Biochemist: The target is a putative membrane protein from Pontibacter: MKRAKDLRWRLLLLFVPLAFLAACDDDDDDDIDLPRLTAQEFVQRAAASDMFEIQTGNMALQKSTMQEVRDFAQEIVTDHTASSQELMTLAQQKNLQVPTTLPQDKQAIVSRLDGKTGVPFDKDFADVQEEAHEDAVELYEQAVEDLDDAELRAFAQKTLPALRMHLDHARELDDMTDAL

The starting nanobody, numbered sequentially along its chain, is: EVQLVESGGGLVQAGGSLRLFCAASGFPVNIFAMAWLRQAPGKRREWVADINVSGKTNYADSVKDRFTISRDNAKNTVSLQMNSLKPEDTAIYFCARATGYDPRGDGWDNDPYTYWGQGTQVTVSS

Computed backbone of the complex, before any changes:
């Protein structure tokens, strides 16, 4: 229930607001005036997301003995490595900068995970993965909506189904690890 | 665009030291396990050392206490300090990126390495 409700709630918010709000709302447009996602901002956040997923996935493969955690981690490493390479190719063709280090908040999460073993690691990893994939889906949905660059929009649109599948798997994993 | 470029190889006398460098581009070295492997003439490529994403290191018995693997995240490089070199250490040395399982090939992954450099020759004369 939590998993499906959270996913539907996020998807509904991302797909509904502007199309239907314009029909009935004469209110202040300040929310509509928020900065649009730029190509440079998308590349930076998407690349950081991929680096985070690859690093924490590889950590789980080395630390966890729970098969479901290891299976998920391998899926994440495989898919995010492939998407990261495609993103970096597009960024280079467009002269966009790709980060080489994680943001401080992501580094803190990596350090926290690295300090755990056993069931405590598996629980925290699953929680981290659910939240990280919720954020990634939101970022990529915003990219489909906001980006002017057609190739980056197409990349985001192509990648979204895998991210949504990862989120479903992460929620399932979180339910399993919550029961431990 | 992913590249691993090894350097620092050369000719050295037995008992000498050498430091190898692996410059990575296209990915940060700290998000994958990284390894050094070597291939002697007529031999299969063998694992030498690795460093995982947590910075933990492992060594083949044949090089333990003589070789040290390290990582520099700021320069995006992996190094292999080789001390007390023996003629048996003569080989082409390769830097490799692992898929996140055990890079020694004993892990749970059937393909522990996804990318290799071109190698650097180390020759230890007697």
């Amino acid at each position: 229930m939590k998993r499906a409700k959270d996913l539907r709630w996020r998807l509904l918010l991302l797909f509904v607001p502007l199309a239907f709000l314009a029909a009935c709302d004469d209110d202040d447009d300040d929310d509509i005036d928020l900065p649009r996602l730029t190509a440079q901002e998308f590349v930076q956040r998407a690349a950081a997301s991929d680096m985070f997923e690859i690093q924490t996935g590889n950590m789980a493969l080395q630390k966890s003995t729970m098969q479901e955690v290891r299976d998920f981690a391998q899926e994440i490493v495989t898919d995010h490595t492939a998407s990261s390479q495609e993103l970096m190719t597009l960024a280079q063709q467009k002269n966009l900068q790709v980060p080489t280090t994680l943001p401080q908040d992501k580094q803190a999460i990596v350090s926290r995970l690295d300090g755990k073993t056993g069931v405590p690691f598996d629980k925290d990893f699953a929680d981290v993965q659910e939240e990280a994939h919720e954020d990634a889906v939101e970022l990529y949905e915003q990219a489909v909506e906001d980006l002017d660059d057609a190739e980056l929009r197409a990349f985001a649109q192509k990648t979204l189904p895998a991210l949504r599948m990862h989120l479903d798997h992460a929620r399932e994993l979180d339910d399993m690890t919550d029961a431990l | 665009e992913v590249q691993l470029v090894e350097s620092g190889g050369g000719l050295v006398q037995a008992g000498g030291s050498l430091r190898l460098f692996c410059a990575a581009s296209g990915f940060p070295v700290n998000i994958f396990a990284m390894a050094w492997l070597r291939q002697a003439p007529g031999k299969r490529r063998e694992w030498v050392a690795d460093i995982n994403v947590s910075g933990k290191t492992n060594y083949a018995d044949s090089v333990k206490d003589r070789f040290t693997i390290s990582r520099d995240n700021a320069k995006n490089t992996v190094s292999l300090q080789m001390n007390s070199l023996k003629p048996e250490d003569t080989a082409i040395y390769f830097c490799a990126r692992a898929t996140g399982y055990d890079p020694r090939g004993d892990g749970w992954d059937n393909d522990p390495y996804t990318y290799w450099g071109q190698g650097t020759q180390v020759t230890v004369s007697s």

Structural biologist: All the structures and outcomes here are computed predictions, and none has been tested experimentally.

Biochemist: Is the nanobody's P28R variant expected to keep, gain or lose binding?

Structural biologist: It is expected to lose a great deal. P28, in the binder's CDR1, rests against target M51, and with arginine there the nanobody has no reliable placement. A long, charged side chain is probably a poor replacement for a compact ring against methionine.

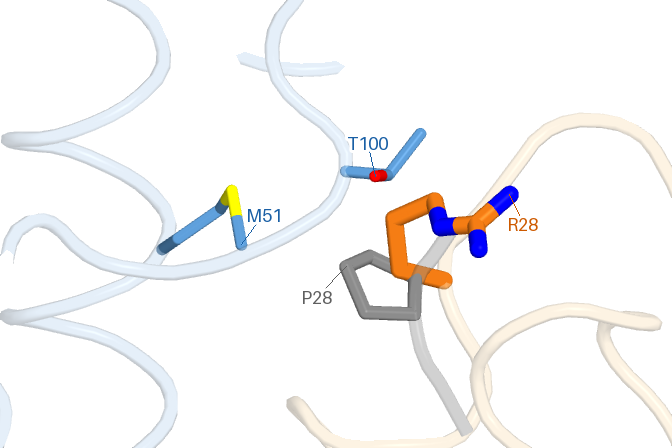
P28R is shown near target M51 and T100, with the old side chain gray, the new one orange and target residues blue. Only one of the repeated predictions is pictured each time, with dashes for its possible hydrogen bonds; the discussion ignores those that don't recur across predictions.

Biochemist: Does F32T do anything to binding at all?

Structural biologist: Yes, it sharply weakens predicted binding. The binder's F32 lies against I54 and T81 on the target's helices, and the threonine design gives no convincing complex. Threonine is presumably too small and polar to cover that surface.

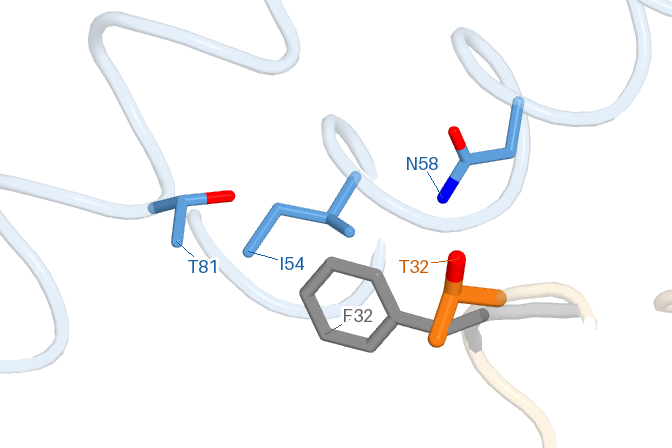
F32T is laid onto the reference pose beside target I54, N58 and T81.

Biochemist: Suppose someone swaps in G100P. Would that be an upgrade?

Structural biologist: No, a large predicted downgrade. G100 in CDR3 only grazes target N58 and L61, yet proline leaves the binding mode uncertain. The loop may need glycine's flexibility or its backbone NH, both of which proline removes.

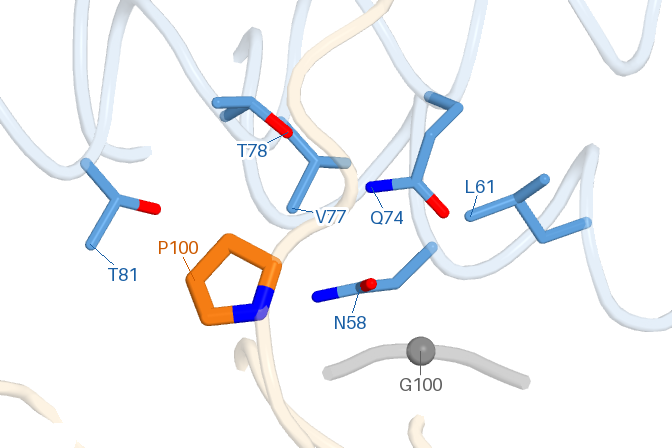
G100P is laid onto the reference pose among target N58, L61, Q74, V77, T78 and T81.

Biochemist: Is I31L something I'd regret ordering?

Structural biologist: Probably; modelled binding gets much worse. The binder's I31 nestles among target M51, I54 and Q55, while its backbone hydrogen-bonds to N58. The leucine design cannot be placed confidently. As the two residues are similarly hydrophobic and equal in size, I suspect the position of the branch matters.

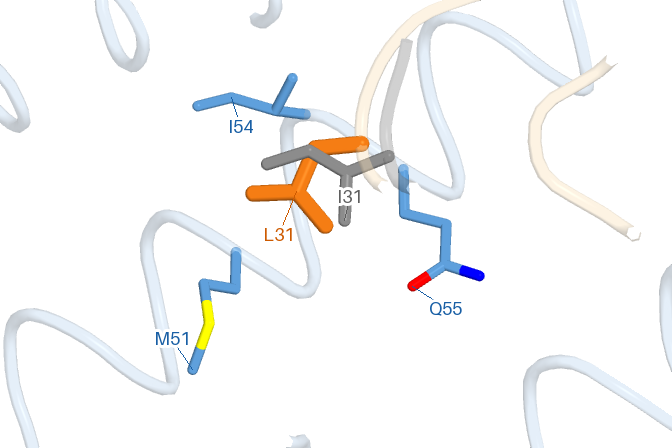
I31L is shown with target M51, I54 and Q55.

Biochemist: Is F32P+W108Y worse at binding than the reference, our best design so far?

Structural biologist: Yes, it is predicted to be far worse, with no dependable bound arrangement. The binder's F32 contacts target I54 and T81, whereas its W108 has no consistent partner. Losing the phenyl ring is the likelier cause, although this design cannot separate the substitutions.

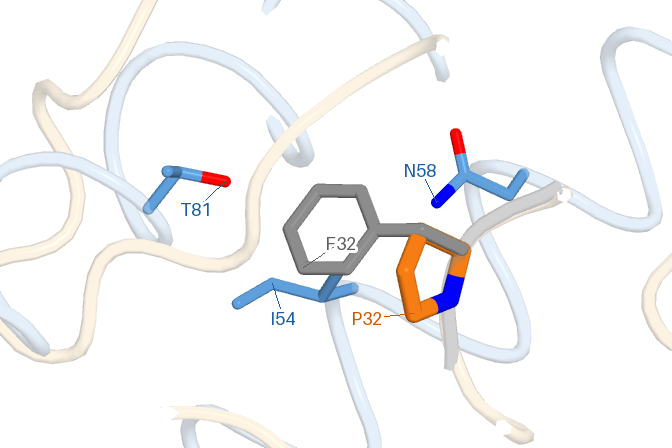
F32P is laid onto the reference pose beside target I54, N58 and T81.

Biochemist: Is N52H predicted to bind more strongly?

Structural biologist: No, the prediction is much weaker binding. N52 in CDR2 sits against target Q62, and with histidine no clear complex emerges. A small amide may fit beside that glutamine where a bulkier ring cannot.

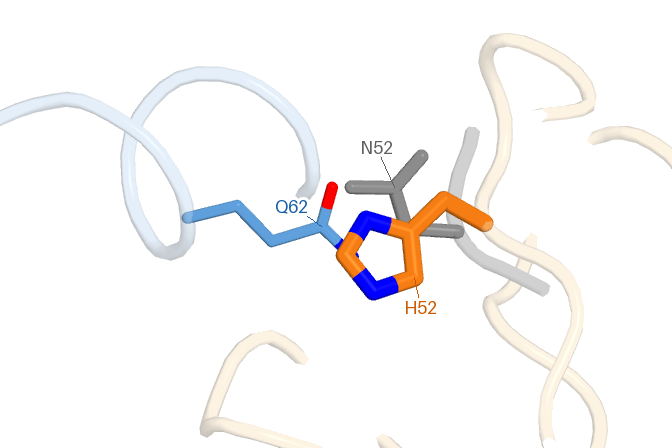
N52H is shown next to target Q62.

Biochemist: Should I expect A33V to keep, gain or lose binding?

Structural biologist: A gain is expected. The binder's A33 hardly reaches target Q62, while valine packs against it. The extra methyl groups plausibly fill a small gap at the interface. A33V is carried forward in the new reference.

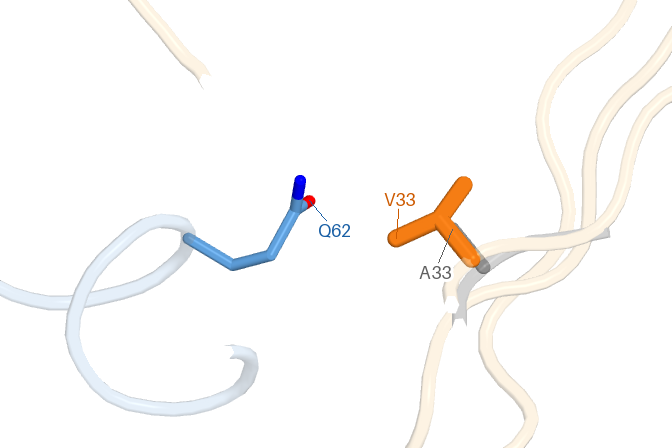
A33V is shown next to target Q62.

Biochemist: With V33 in place, does I31L do anything to binding?

Structural biologist: Yes, it again weakens predicted binding severely. In the reference, I31 still meets target M51, I54 and Q55 and bonds to N58 through its backbone; with leucine, the placement becomes unreliable. The valine evidently does not compensate.

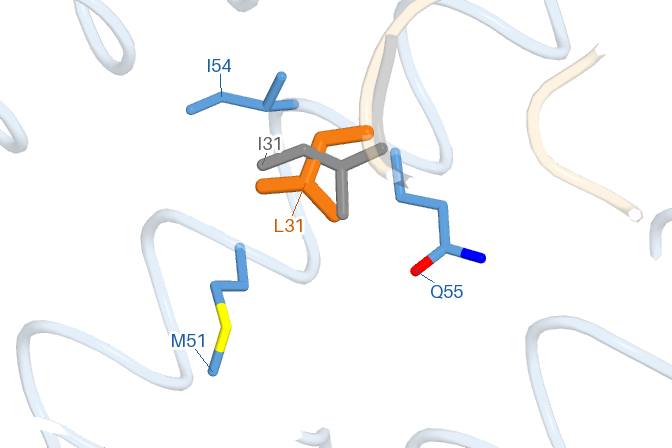
I31L is shown beside target M51, I54 and Q55.

Biochemist: Would swapping in S54F be an upgrade?

Structural biologist: No, a major downgrade in the prediction. The binder's S54 hydrogen-bonds to target D114, and the phenylalanine design finds no credible fit. A hydroxyl suits a carboxylate, whereas a large nonpolar ring cannot supply that bond and may crowd the site.

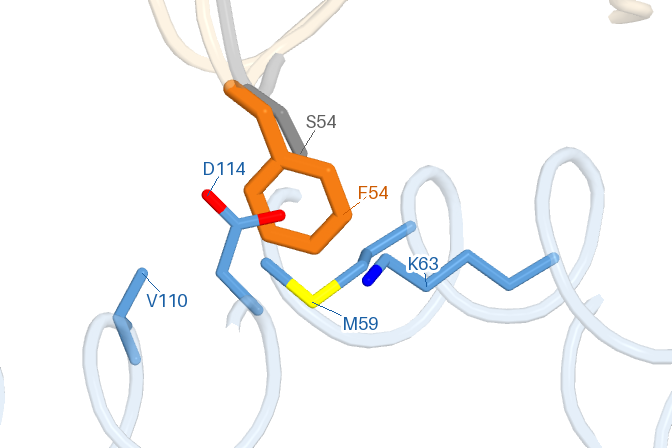
S54F is laid onto the reference pose near target M59, K63, V110 and D114.

Biochemist: Would I regret ordering I31L+N52R?

Structural biologist: Probably; computed binding falls steeply. The reference has I31 against target M51, I54 and Q55, and N52 against target Q62, but this design's contacts are too uncertain to describe. I31L is already damaging alone, so arginine's own effect remains unknown.

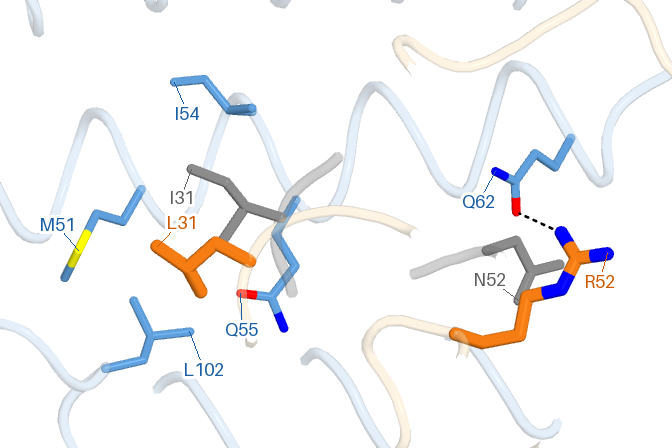
I31L+N52R is shown with target M51, I54, Q55, Q62 and L102.

Biochemist: Is Y101N worse at binding than the reference?

Structural biologist: No, it is predicted to be better. Y101 in CDR3 merely brushes target L61, Q62 and Q74, while asparagine hydrogen-bonds to R70 and Q74. Its short amide seems better matched to these polar side chains. Elsewhere, the binder's G100 gains a backbone hydrogen bond to target N58, and its Y113 gains contact with target A82. Y101N joins A33V in the reference.

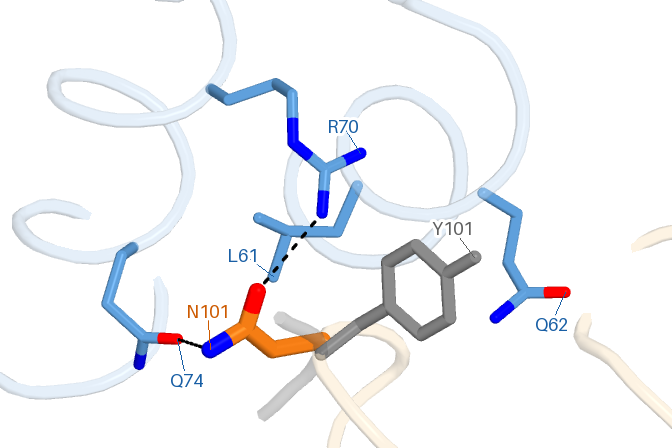
Y101N is shown among target L61, Q62, R70 and Q74.

Biochemist: Is P28G+I31L predicted to bind more strongly?

Structural biologist: No, it is predicted to bind far more weakly. Glycine gives up proline's contact with target M51, although leucine retains the packing on M51, I54 and Q55 and the backbone bond to N58. The binder's G100 also loses its bond to target N58, and its Y113 leaves target A82. Glycine may loosen CDR1, but given how I31L fares alone, I cannot assign the loss to P28G.

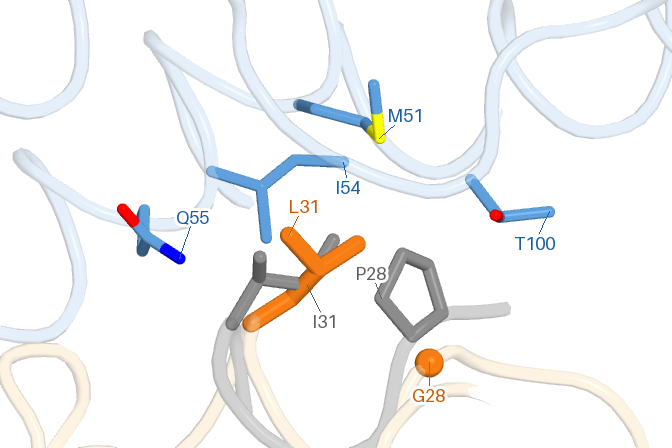
P28G+I31L is shown with target M51, I54, Q55 and T100.

Biochemist: Is Y115F likely to keep, gain or lose binding?

Structural biologist: It is expected to keep it about the same. The binder's Y115 has no lasting target contact, and phenylalanine only skims target Q85, so the hydroxyl appears dispensable. Contact between binder Y113 and target A82 disappears without an evident net cost. The reference keeps Y115.

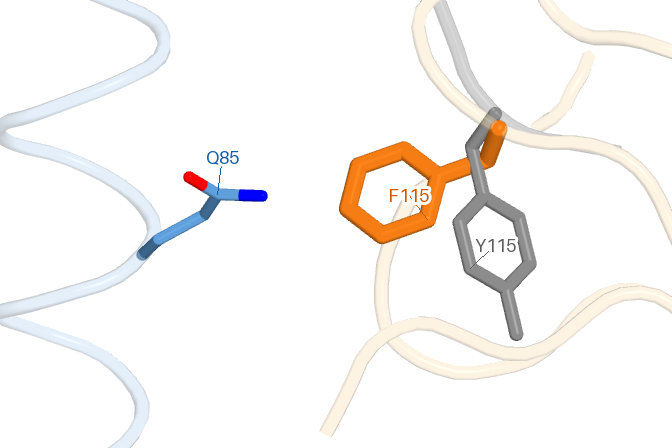
Y115F is shown near target Q85.

Biochemist: Does G26S+F32L do anything to binding?

Structural biologist: Yes, it greatly weakens modelled binding, leaving no trustworthy pose. The binder's G26 lightly touches target M88, while its F32 covers target I54 and T81. Leucine may lack the broad face needed there, consistent with the other F32 replacements, but G26S could contribute too.

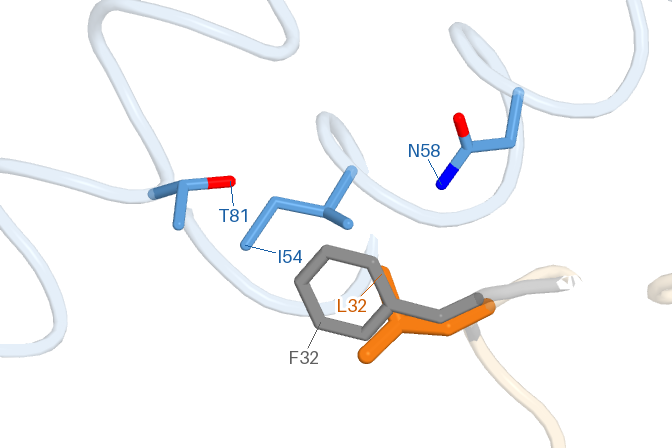
F32L is laid onto the reference pose beside target I54, N58 and T81.

Biochemist: Suppose someone swaps in D102K+Y113S. Is that an upgrade?

Structural biologist: Yes, a predicted upgrade, and one the contacts do not explain. Binder position 102 has no stable target contact as either aspartate or lysine. Y113 lies against target T78, T81 and A82, and serine gives that up. The charge reversal or a change in loop shape might help, but neither substitution can be credited alone. Both enter the reference.

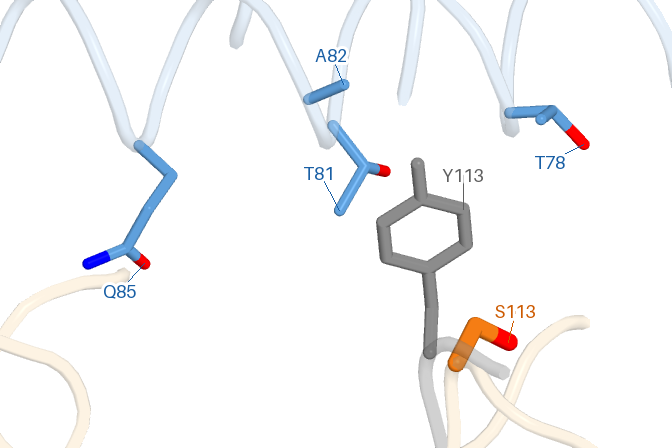
Y113S is shown with target T78, T81, A82 and Q85.

Biochemist: Is V33Y something I'd regret ordering?

Structural biologist: Probably; predicted binding gets worse. In this reference V33 only just reaches target Q62, whereas tyrosine both packs against it and hydrogen-bonds to it. However, the binder's N101 loses its bond to target Q74. The large ring may disturb CDR3, offsetting the local gain, and V33 stays.

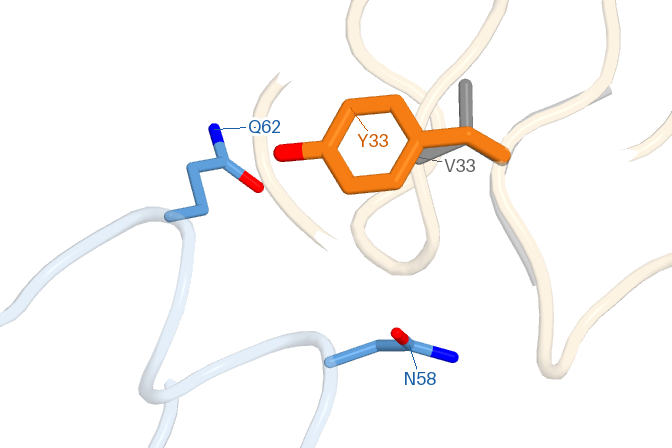
V33Y is shown with target N58 and Q62.

Biochemist: Which design ranks highest overall?

Structural biologist: A33V+Y101N+D102K+Y113S, which ranks far above the start in predicted binding and has a confidently modelled interface. Its sequence is: EVQLVESGGGLVQAGGSLRLFCAASGFPVNIFVMAWLRQAPGKRREWVADINVSGKTNYADSVKDRFTISRDNAKNTVSLQMNSLKPEDTAIYFCARATGNKPRGDGWDNDPSTYWGQGTQVTVSS

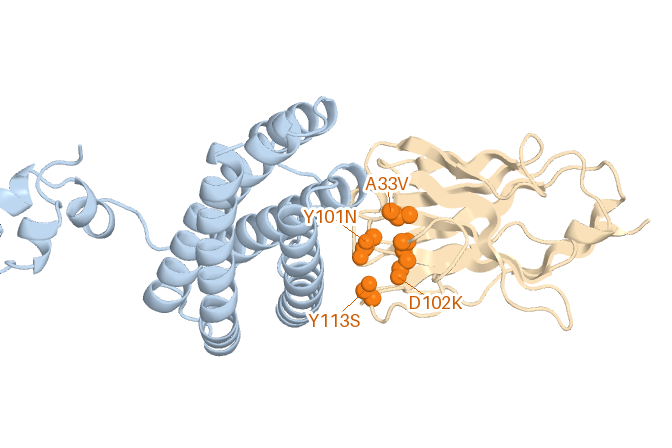
The whole final complex is shown with the target pale blue, the binder pale orange and the side chains that differ from the start as orange spheres.

Biochemist: What does this target want from a binder?

Structural biologist: The predictions favor closely fitted nonpolar side chains in CDR1: P28 on target M51, I31 among target M51, I54 and Q55, and F32 across target I54 and T81. Further packing comes from the binder's V53 on target N58 and M59, its T99 on target V77, and its framework V2 on target Q85.

Around that packing, they favor small polar side chains. The binder's N52, S54 and N101 hydrogen-bond to target Q62, D114 and Q74 respectively, with N101 also resting on target L61; its bond to target R70 does not persist in the final design. The backbones of binder I31 and G100 both bond to target N58. At binder position 33, valine does better than either alanine or tyrosine, and K102 with S113 is favored as a pair, for unclear reasons.

They argue against arginine at binder position 28, leucine at 31, replacing the aromatic ring at 32, histidine at 52, phenylalanine at 54 and proline at 100. On this surface, the fit of a side chain appears to matter more than its bulk, and an added contact does not by itself mean better predicted binding.